# Fitting an antibody to the charged helices of a HEPN domain protein

The site on this HEPN domain-containing protein posed a problem of mixed chemistry. Its helices set acidic side chains near arginines, with patches of alanine and glycine between them. A binder had to accommodate both charges and compensate for the water it displaced from them.

Target sequence: MQRLKPLPKPARSDAVLAAVFLENATVKAAAAEWAADQGFDNQALHAIAIAIELLLKSYLLNVATDDVWNRANIGHDLAKALHYSAQAGLVPPSRIEWIISHLHPHFQRGGFQREPSRKWPPGFADDAGEVARQLAQTVRLHQRHGHIDSASSPEKTTPR

Starting antibody Fv: VH: EVQLVESGGGLVQPGGSLRLSCAASGFIIGRVNMNWVRQAPGKGLEWVGQIESETKGSTTHYAESVKGRFTISRDDSKNSLYLQMNSLKTEDTAVYYCAREAIFFEKGIAYWGQGTTVTVSS VL: DIVMTQTPLSLSVTPGQPASISCKSSQSLLASDGTNYLNWVLQKPGQSPQRLIYEASQRASGVPDRFSGSGSGTDFTLKISRVEAEDVGVYYCMQNYSLYTFGQGTKLEIK

Folding the sequences together gives this model.
Amino acid sequence: MQRLKPLPKPARSDAVLAAVFLENATVKAAAAEWAADQGFDNQALHAIAIAIELLLKSYLLNVATDDVWNRANIGHDLAKALHYSAQAGLVPPSRIEWIISHLHPHFQRGGFQREPSRKWPPGFADDAGEVARQLAQTVRLHQRHGHIDSASSPEKTTPR
Amino acid sequence: EVQLVESGGGLVQPGGSLRLSCAASGFIIGRVNMNWVRQAPGKGLEWVGQIESETKGSTTHYAESVKGRFTISRDDSKNSLYLQMNSLKTEDTAVYYCAREAIFFEKGIAYWGQGTTVTVSS
Amino acid sequence: DIVMTQTPLSLSVTPGQPASISCKSSQSLLASDGTNYLNWVLQKPGQSPQRLIYEASQRASGVPDRFSGSGSGTDFTLKISRVEAEDVGVYYCMQNYSLYTFGQGTKLEIK
Repeated sequence: MQRLKPLPKPARSDAVLAAVFLENATVKAAAAEWAADQGFDNQALHAIAIAIELLLKSYLLNVATDDVWNRANIGHDLAKALHYSAQAGLVPPSRIEWIISHLHPHFQRGGFQREPSRKWPPGFADDAGEVARQLAQTVRLHQRHGHIDSASSPEKTTPR
Repeated sequence: EVQLVESGGGLVQPGGSLRLSCAASGFIIGRVNMNWVRQAPGKGLEWVGQIESETKGSTTHYAESVKGRFTISRDDSKNSLYLQMNSLKTEDTAVYYCAREAIFFEKGIAYWGQGTTVTVSS
Repeated sequence: DIVMTQTPLSLSVTPGQPASISCKSSQSLLASDGTNYLNWVLQKPGQSPQRLIYEASQRASGVPDRFSGSGSGTDFTLKISRVEAEDVGVYYCMQNYSLYTFGQGTKLEIK
């Protein structure tokens, strides 16, 4: 397996795209809710996996990386997205590793589309949804504080 | 499209009984927590009670003002929620709303029905 | 029971002007995960209630961005940056930290 490459030095950012990814994660949350209320847990979990990917990348785009780097080094790999986000200072929800371990094999290889009738452990969609909600809250809180604090320097307050 | 349609309201004497129904469409009613909320004439909203989703054991909870007199139930085969009201009092006069919670992302009551009116008077 | 207290109970606003509604809870609505379990609900004349804000500051789908929520713990605020005629109705705060409790409501009118 290829070794994980280090985060960019100096740190990169794309705050505009980070905000777009956070907004798109909200759209995926709505899709997950709809699928879950129809009893389509597999489709709900697929939407939750996309939301988690977008949230982790939103964090990275804000504090550490850009989209080119993320495409080259993360792709759709939830485990890598989590790894790099934690390395960049995110404190994720406590159960996120367990959730990702169950989603990752199916998300990376298209398993959600190939096995639409897959059965999941009882309550797993609810657990995954709760972890995604907690992650969204963490990403929102961190983004607000980072933007306010990092804009205080005279050199960093020059309009873009 | 999520729809909630309440029925069964009407005029009843104090001490009487009435059963309200809420027909749900566009979702599986046992998948979500469901609530009853009422509004007395000219007054604010008051939570009445809740039944939790089937995966949470279908546990019921009630406001103190109705505990022991009202019973919430769900019929999954008819996709319907019910409120059985016994020992009715004049202060139970209200519009009764059926309300659905979100499942996990947008916590709280997400959908409301149109309401059905209960009048308790002599 | 968590008691929710709204102020003011009535508000009359010139169109285009801002409006602000306060909500206080008898105990903290802030959970250990950083979520504030506070919602804002609007009931327009002759209509059923509709959700505006969840988790203190998140706009529900389809809610215009002139509505914003803020606050944490026990003190919360709903702001409307520019009141429009369609905003008339009664605004309720609602906690969902432990079951549900509503505030008394704030009636918004256009003057």

All structures and binding outcomes here were computed, and none was checked by experiment. The prefixes H: and L: mark the antibody's heavy and light chains, and unprefixed residues belong to the target. Numbering is sequential along each chain.

At the start, CDR-H1 lay against Asp37, Gln38 and Asp41, CDR-H3 covered the surface around Glu33, and the light chain gathered around Arg133.

## 1. Tyrosine in place of H:Lys107

This CDR-H3 lysine formed a salt bridge with Glu130 and rested against Arg133 despite their like charges. On this prediction, tyrosine would make binding weaker. The mutant could not be placed reliably, and the starting design was retained. A bulky aromatic ring may have fitted poorly here.

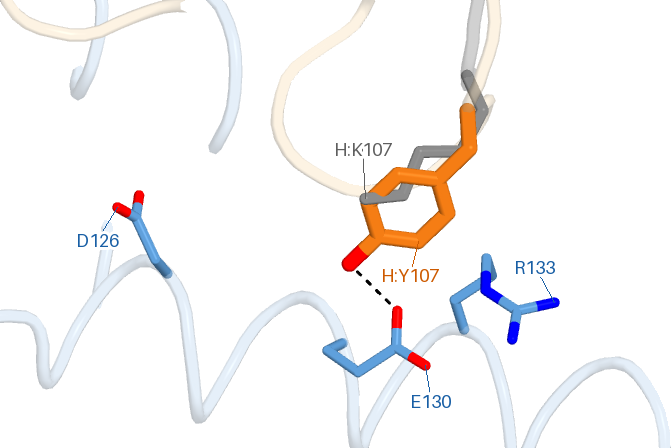
Tyrosine (orange) in place of H:Lys107 (gray), with target residues Asp126, Glu130 and Arg133 in blue. These views use one predicted model apiece and draw its polar contacts as dashes; the description keeps to bonds found in a majority of the models.

## 2. Tryptophan in place of L:Tyr37

The tyrosine, in CDR-L1, hydrogen-bonded to Arg133. After the substitution, the binder was predicted to hold the target more tightly than the starting design did, and tryptophan was carried forward. It packed against Arg133, suggesting that a broad aromatic face suited the flat, cationic guanidinium group better than a hydroxyl did. Elsewhere, H:Phe105 gained contact with Thr26 and Ala136, while H:Ile103 lost Ala36.

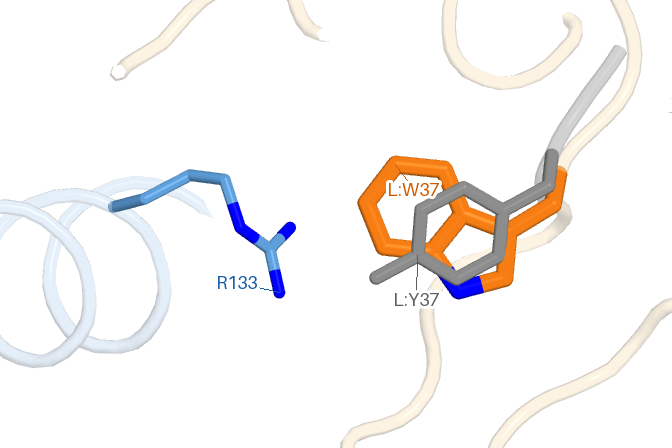
Tryptophan in place of L:Tyr37, beside Arg133.

## 3. Arginine in place of H:Gly26

This CDR-H1 glycine hydrogen-bonded to Gln38 through its backbone. The mutant, set against the best design so far, was modelled as an equivalent binder and was not kept. Despite small packing gains elsewhere, arginine made only the same backbone bond, so its side chain probably added little.

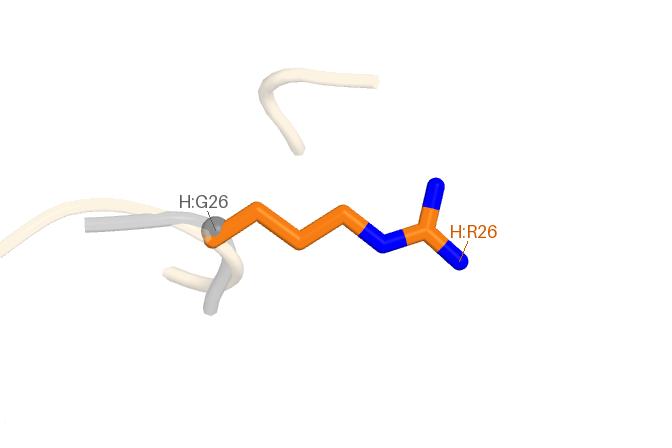
Arginine in place of H:Gly26, with no target residue near enough to draw.

## 4. Asparagine in place of L:Gln58

The glutamine, in CDR-L2, lay against Arg140. The computed outcome against the best design so far was flat for binding, and glutamine stayed. Asparagine preserved that contact and added a hydrogen bond to Arg144, perhaps worth little more than the bonds to water it replaced.

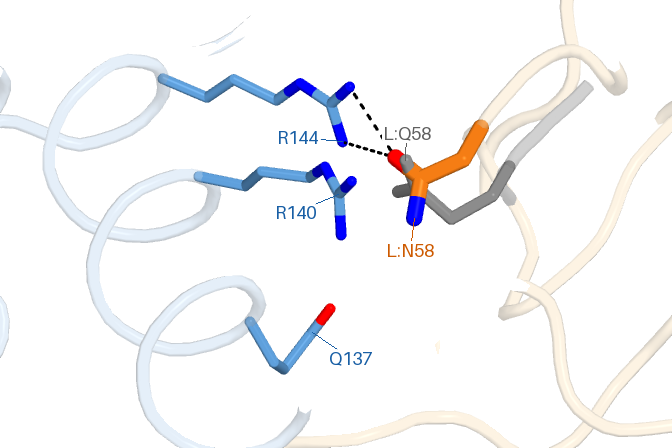
Asparagine in place of L:Gln58, with Gln137, Arg140 and Arg144.

## 5. Arginine in place of L:Asp33

This CDR-L1 aspartate formed a salt bridge with Arg133, although it also sat near the acidic Glu130. Predicted affinity fell sharply, and the mutant was dropped. No dependable bound structure emerged. Reversing the charge probably turned attraction to Arg133 into repulsion, outweighing any benefit near Glu130.

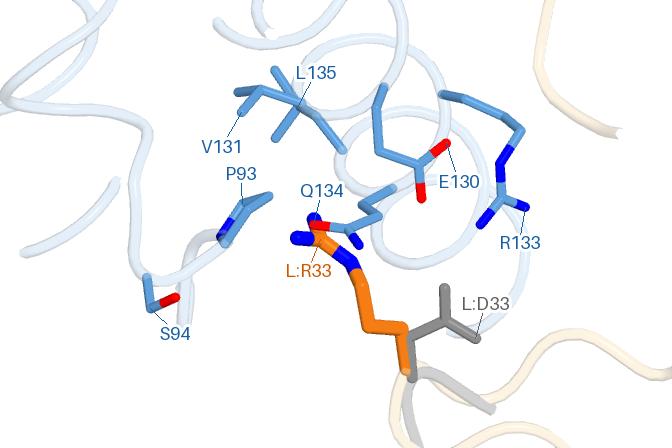
Arginine in place of L:Asp33, overlaid on the earlier pose near Glu130, Arg133 and Gln134.

## 6. Histidine in place of L:Thr35

The threonine, also in CDR-L1, hydrogen-bonded to Arg133. Histidine was predicted to render the binder far less potent at binding than the best design so far, so threonine stayed. The mutant's placement was uncertain, but an imidazole ring may have been unable to reproduce the small hydroxyl's bonding geometry.

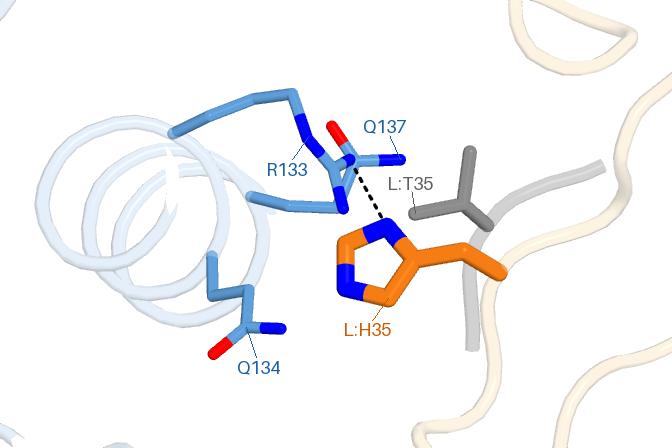
Histidine in place of L:Thr35, with Arg133, Gln134 and Gln137.

## 7. Aspartate in place of L:Ser57

This CDR-L2 serine only grazed Arg144. On this prediction, aspartate would leave binding about the same, and it was not adopted. It did form a salt bridge with Arg144, but an ion pair at the rim of the site may barely have repaid the cost of shedding water.

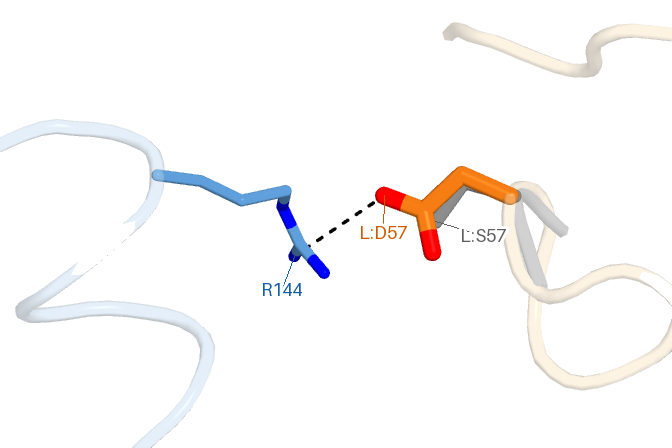
Aspartate in place of L:Ser57, beside Arg144.

## 8. Tyrosine in place of L:Thr35, leucine in place of L:Tyr54

The threonine bonded to Arg133, while the framework tyrosine had no lasting target contact. After both substitutions, the binder was expected to hold the target much more loosely than the best design so far, and neither was kept. No trustworthy pose was found. Disturbing the threonine's bond was a plausible cause, though the framework change could have contributed.

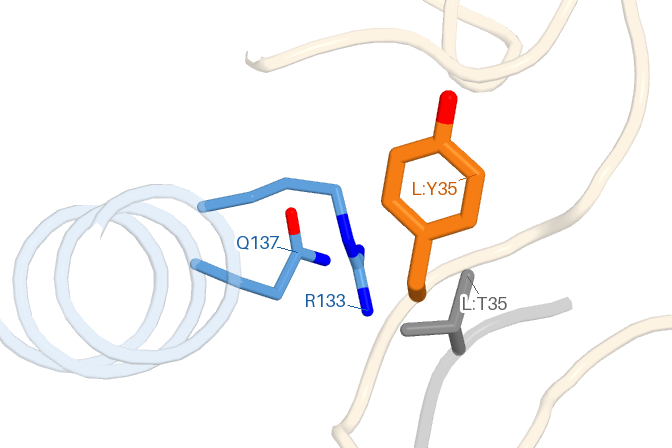
Tyrosine in place of L:Thr35, with Arg133 and Gln137.

## 9. Asparagine in place of L:Thr35

Here a small amide replaced the hydroxyl that bonded to Arg133. Set against the best design so far, the mutant was a far weaker predicted binder and was discarded. It could not be positioned with confidence. Polarity alone seemed insufficient, and threonine's branched shape or exact reach probably mattered.

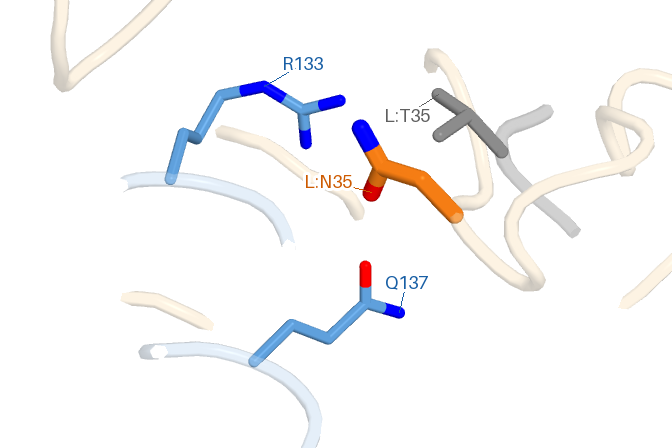
Asparagine in place of L:Thr35, with Arg133 and Gln137.

## 10. Glutamine in place of L:Trp37

The tryptophan packed against Arg133. The computed outcome against the best design so far was strongly negative for binding, so tryptophan remained. The mutant's contacts could not be established, but a flexible amide presumably could not replace the aromatic surface offered to the arginine.

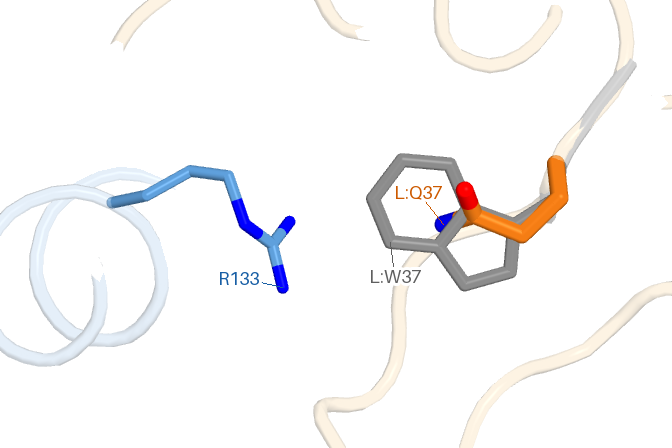
Glutamine in place of L:Trp37, overlaid on the earlier pose beside Arg133.

## 11. Threonine in place of H:Arg31

This CDR-H1 arginine lay across Asp37 and Gly39 and formed a salt bridge with Asp41. Predicted affinity dropped steeply, and arginine was retained. The model gave no convincing bound arrangement. Short and uncharged, threonine probably left this acidic patch without an important partner.

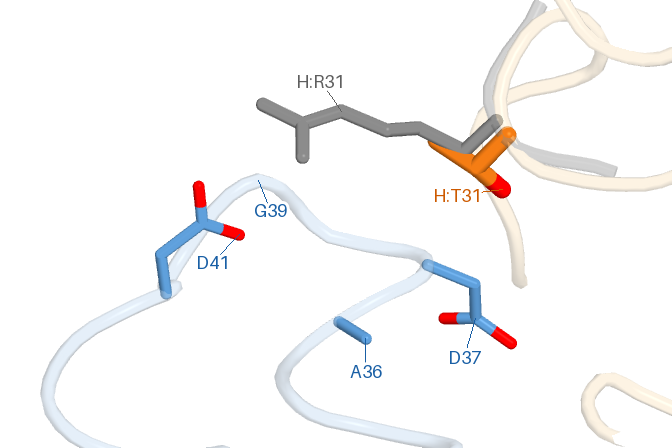
Threonine in place of H:Arg31, overlaid on the earlier pose with Ala36, Asp37, Gly39 and Asp41.

## 12. Leucine in place of H:Ile28, arginine in place of H:Ala102

The CDR-H1 isoleucine touched Gln38 and shared a backbone hydrogen bond with Asp37, while the CDR-H3 alanine scarcely reached Glu33. The pair was predicted to render the binder more potent at binding, and this mutant became the best design so far. Leucine kept the isoleucine's contacts, while arginine packed against Glu33 and formed a salt bridge with it. That added contact seemed the likelier explanation, but neither substitution was tested alone.

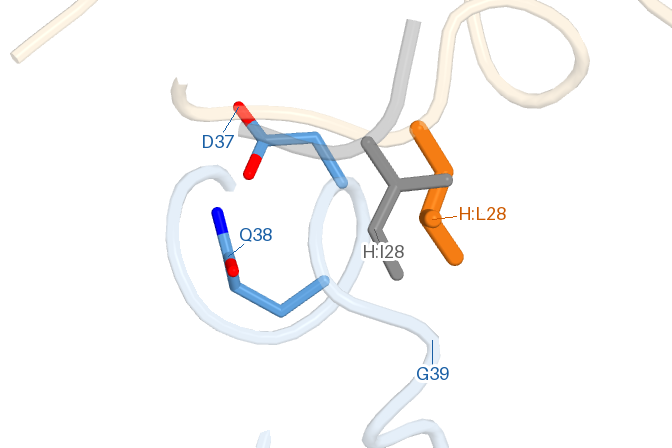
Leucine in place of H:Ile28, with Asp37, Gln38 and Gly39.

## 13. Serine in place of H:Thr55, arginine in place of H:Lys107

The CDR-H2 threonine touched Gly123 and hydrogen-bonded to Asp126, and the lysine paired with Glu130 beside Arg133. On this prediction, the substitutions would make no real difference to binding, and neither was carried forward. Both polar interactions survived, as did the like charge near Arg133, while packing against Gly123 and Arg133 was lost. These conservative exchanges apparently preserved the overall balance.

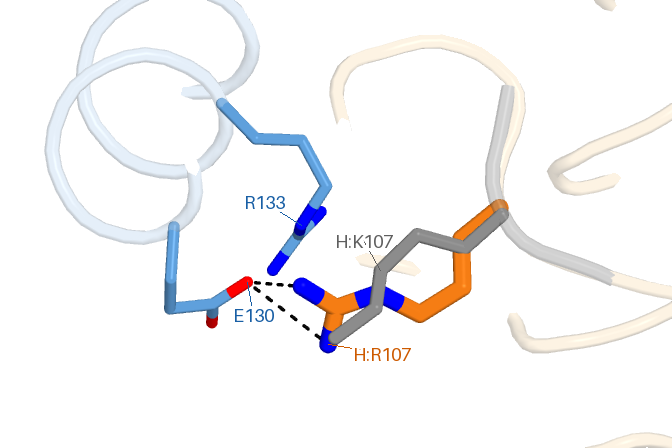
Arginine in place of H:Lys107, with Glu130 and Arg133.

## 14. Isoleucine in place of H:Phe104, asparagine in place of L:Thr35

The CDR-H3 phenylalanine nestled among Ala32, Glu33, Ala36, Ile48, Ala125 and Gly129, and the threonine bonded to Arg133. After the substitutions, the modelled binder held on far more loosely than the best design so far and was set aside. Isoleucine reached only Glu33 and Gly129, and asparagine merely brushed Arg133 and Gln137. The lost packing probably hurt, but asparagine had been very damaging alone, so isoleucine's share was unclear.

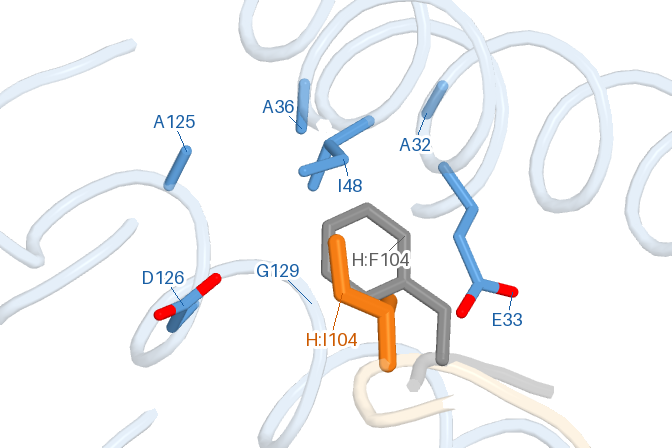
Isoleucine in place of H:Phe104, among Ala32, Glu33, Ala36, Ile48 and Gly129.

## 15. Proline in place of H:Lys107

The lysine still bridged to Glu130 while holding its positive charge against Arg133. Set against the best design so far, the mutant was a stronger predicted binder and was carried forward. Proline kept the packing against Arg133, with neither the salt bridge nor the repulsion.

The pose also shifted. H:Ile103 and H:Phe104 gained contact with Asp126, and the H:Phe104 backbone bonded to Glu33. H:Arg102 lost its salt bridge, H:Thr55 its bond to Asp126, and H:Phe27 its packing against Asp37. Since tyrosine had also removed the charge, proline's compact shape or its restraint of the loop probably contributed.

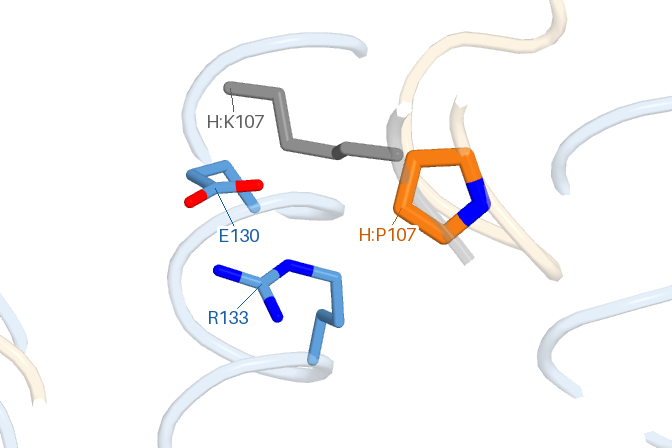
Proline in place of H:Lys107, with Glu130 and Arg133.

## 16. Histidine in place of H:Phe27, aspartate in place of L:Trp37

The CDR-H1 phenylalanine now only skimmed Asp37 and Gln38, while the tryptophan lay against Arg133. The computed outcome against the best design so far was strongly negative for binding, and both substitutions were dropped. Histidine remained marginal, aspartate made no stable target contact, and several heavy-chain contacts rearranged. Losing the aromatic face at L:37 was the likelier cause, as with glutamine, and a complementary charge apparently did not compensate.

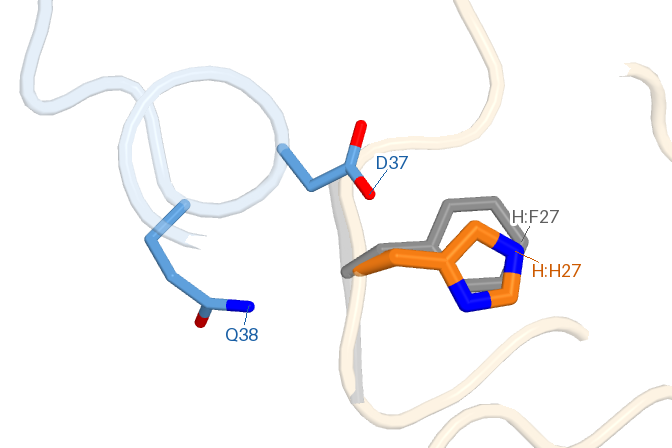
Histidine in place of H:Phe27, with Asp37 and Gln38.

## 17. Tyrosine in place of H:Arg31, aspartate in place of L:Ser32

The arginine paired with Asp41, bonded to the Ala36 backbone and touched Asp37 and Gly39. The CDR-L1 serine lightly brushed Thr157, Thr158 and Pro159. Predicted affinity went far down, and the mutant was not kept. Tyrosine retained only the Gly39 contact, and aspartate hardly reached Ala151. Hydrogen bonds from L:Asp33 to Gln134 and from L:Thr35 to Gln137 also disappeared. Losing the arginine probably mattered, as it had with threonine, though a disturbed CDR-L1 could have added to the cost.

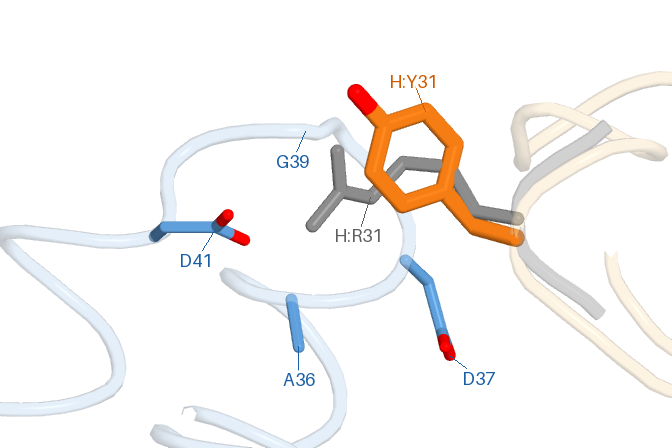
Tyrosine in place of H:Arg31, with Ala36, Asp37, Gly39 and Asp41.

## The best design and what the target wanted

Mutant 15 ranked best overall, with predicted binding far stronger than at the start. It carried H:Leu28, H:Arg102, H:Pro107 and L:Trp37, and its interface was modelled with confidence.

Final sequence: VH: EVQLVESGGGLVQPGGSLRLSCAASGFLIGRVNMNWVRQAPGKGLEWVGQIESETKGSTTHYAESVKGRFTISRDDSKNSLYLQMNSLKTEDTAVYYCARERIFFEPGIAYWGQGTTVTVSS VL: DIVMTQTPLSLSVTPGQPASISCKSSQSLLASDGTNWLNWVLQKPGQSPQRLIYEASQRASGVPDRFSGSGSGTDFTLKISRVEAEDVGVYYCMQNYSLYTFGQGTKLEIK

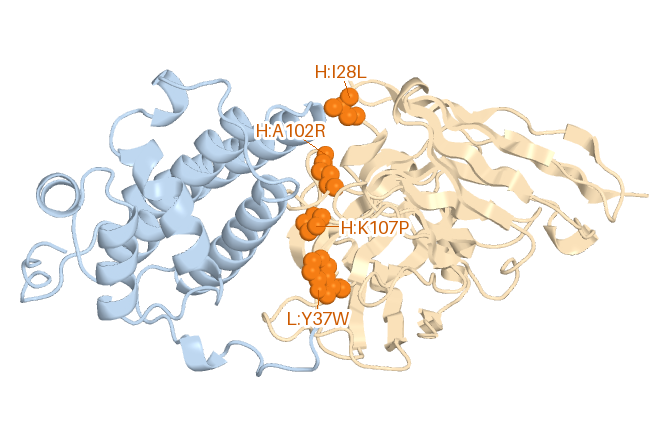
The final complex, with the target pale blue, the binder pale orange and side chains that differ from the start as orange spheres.

The predictions favored surrounding Arg133 with an acid at L:33, threonine at L:35, a broad aromatic ring at L:37 and compact proline at H:107, with L:Glu55 supplying another salt bridge. On the acidic side, they favored arginine at H:31 for Asp41, alongside the pairing of H:Arg100 with Asp37. The CDR-H3 backbone bonded to Glu33, while H:Phe104 and H:Phe105 covered the small residues around it. H:Leu28 and H:Arg102 were supported only as a pair.

The predictions argued against a positive charge at L:33, a bulky ring at H:107, replacing L:Thr35 or H:Arg31, and removing the aromatic ring at L:37. Extra polar bonds to Arg144 at the rim brought no predicted gain.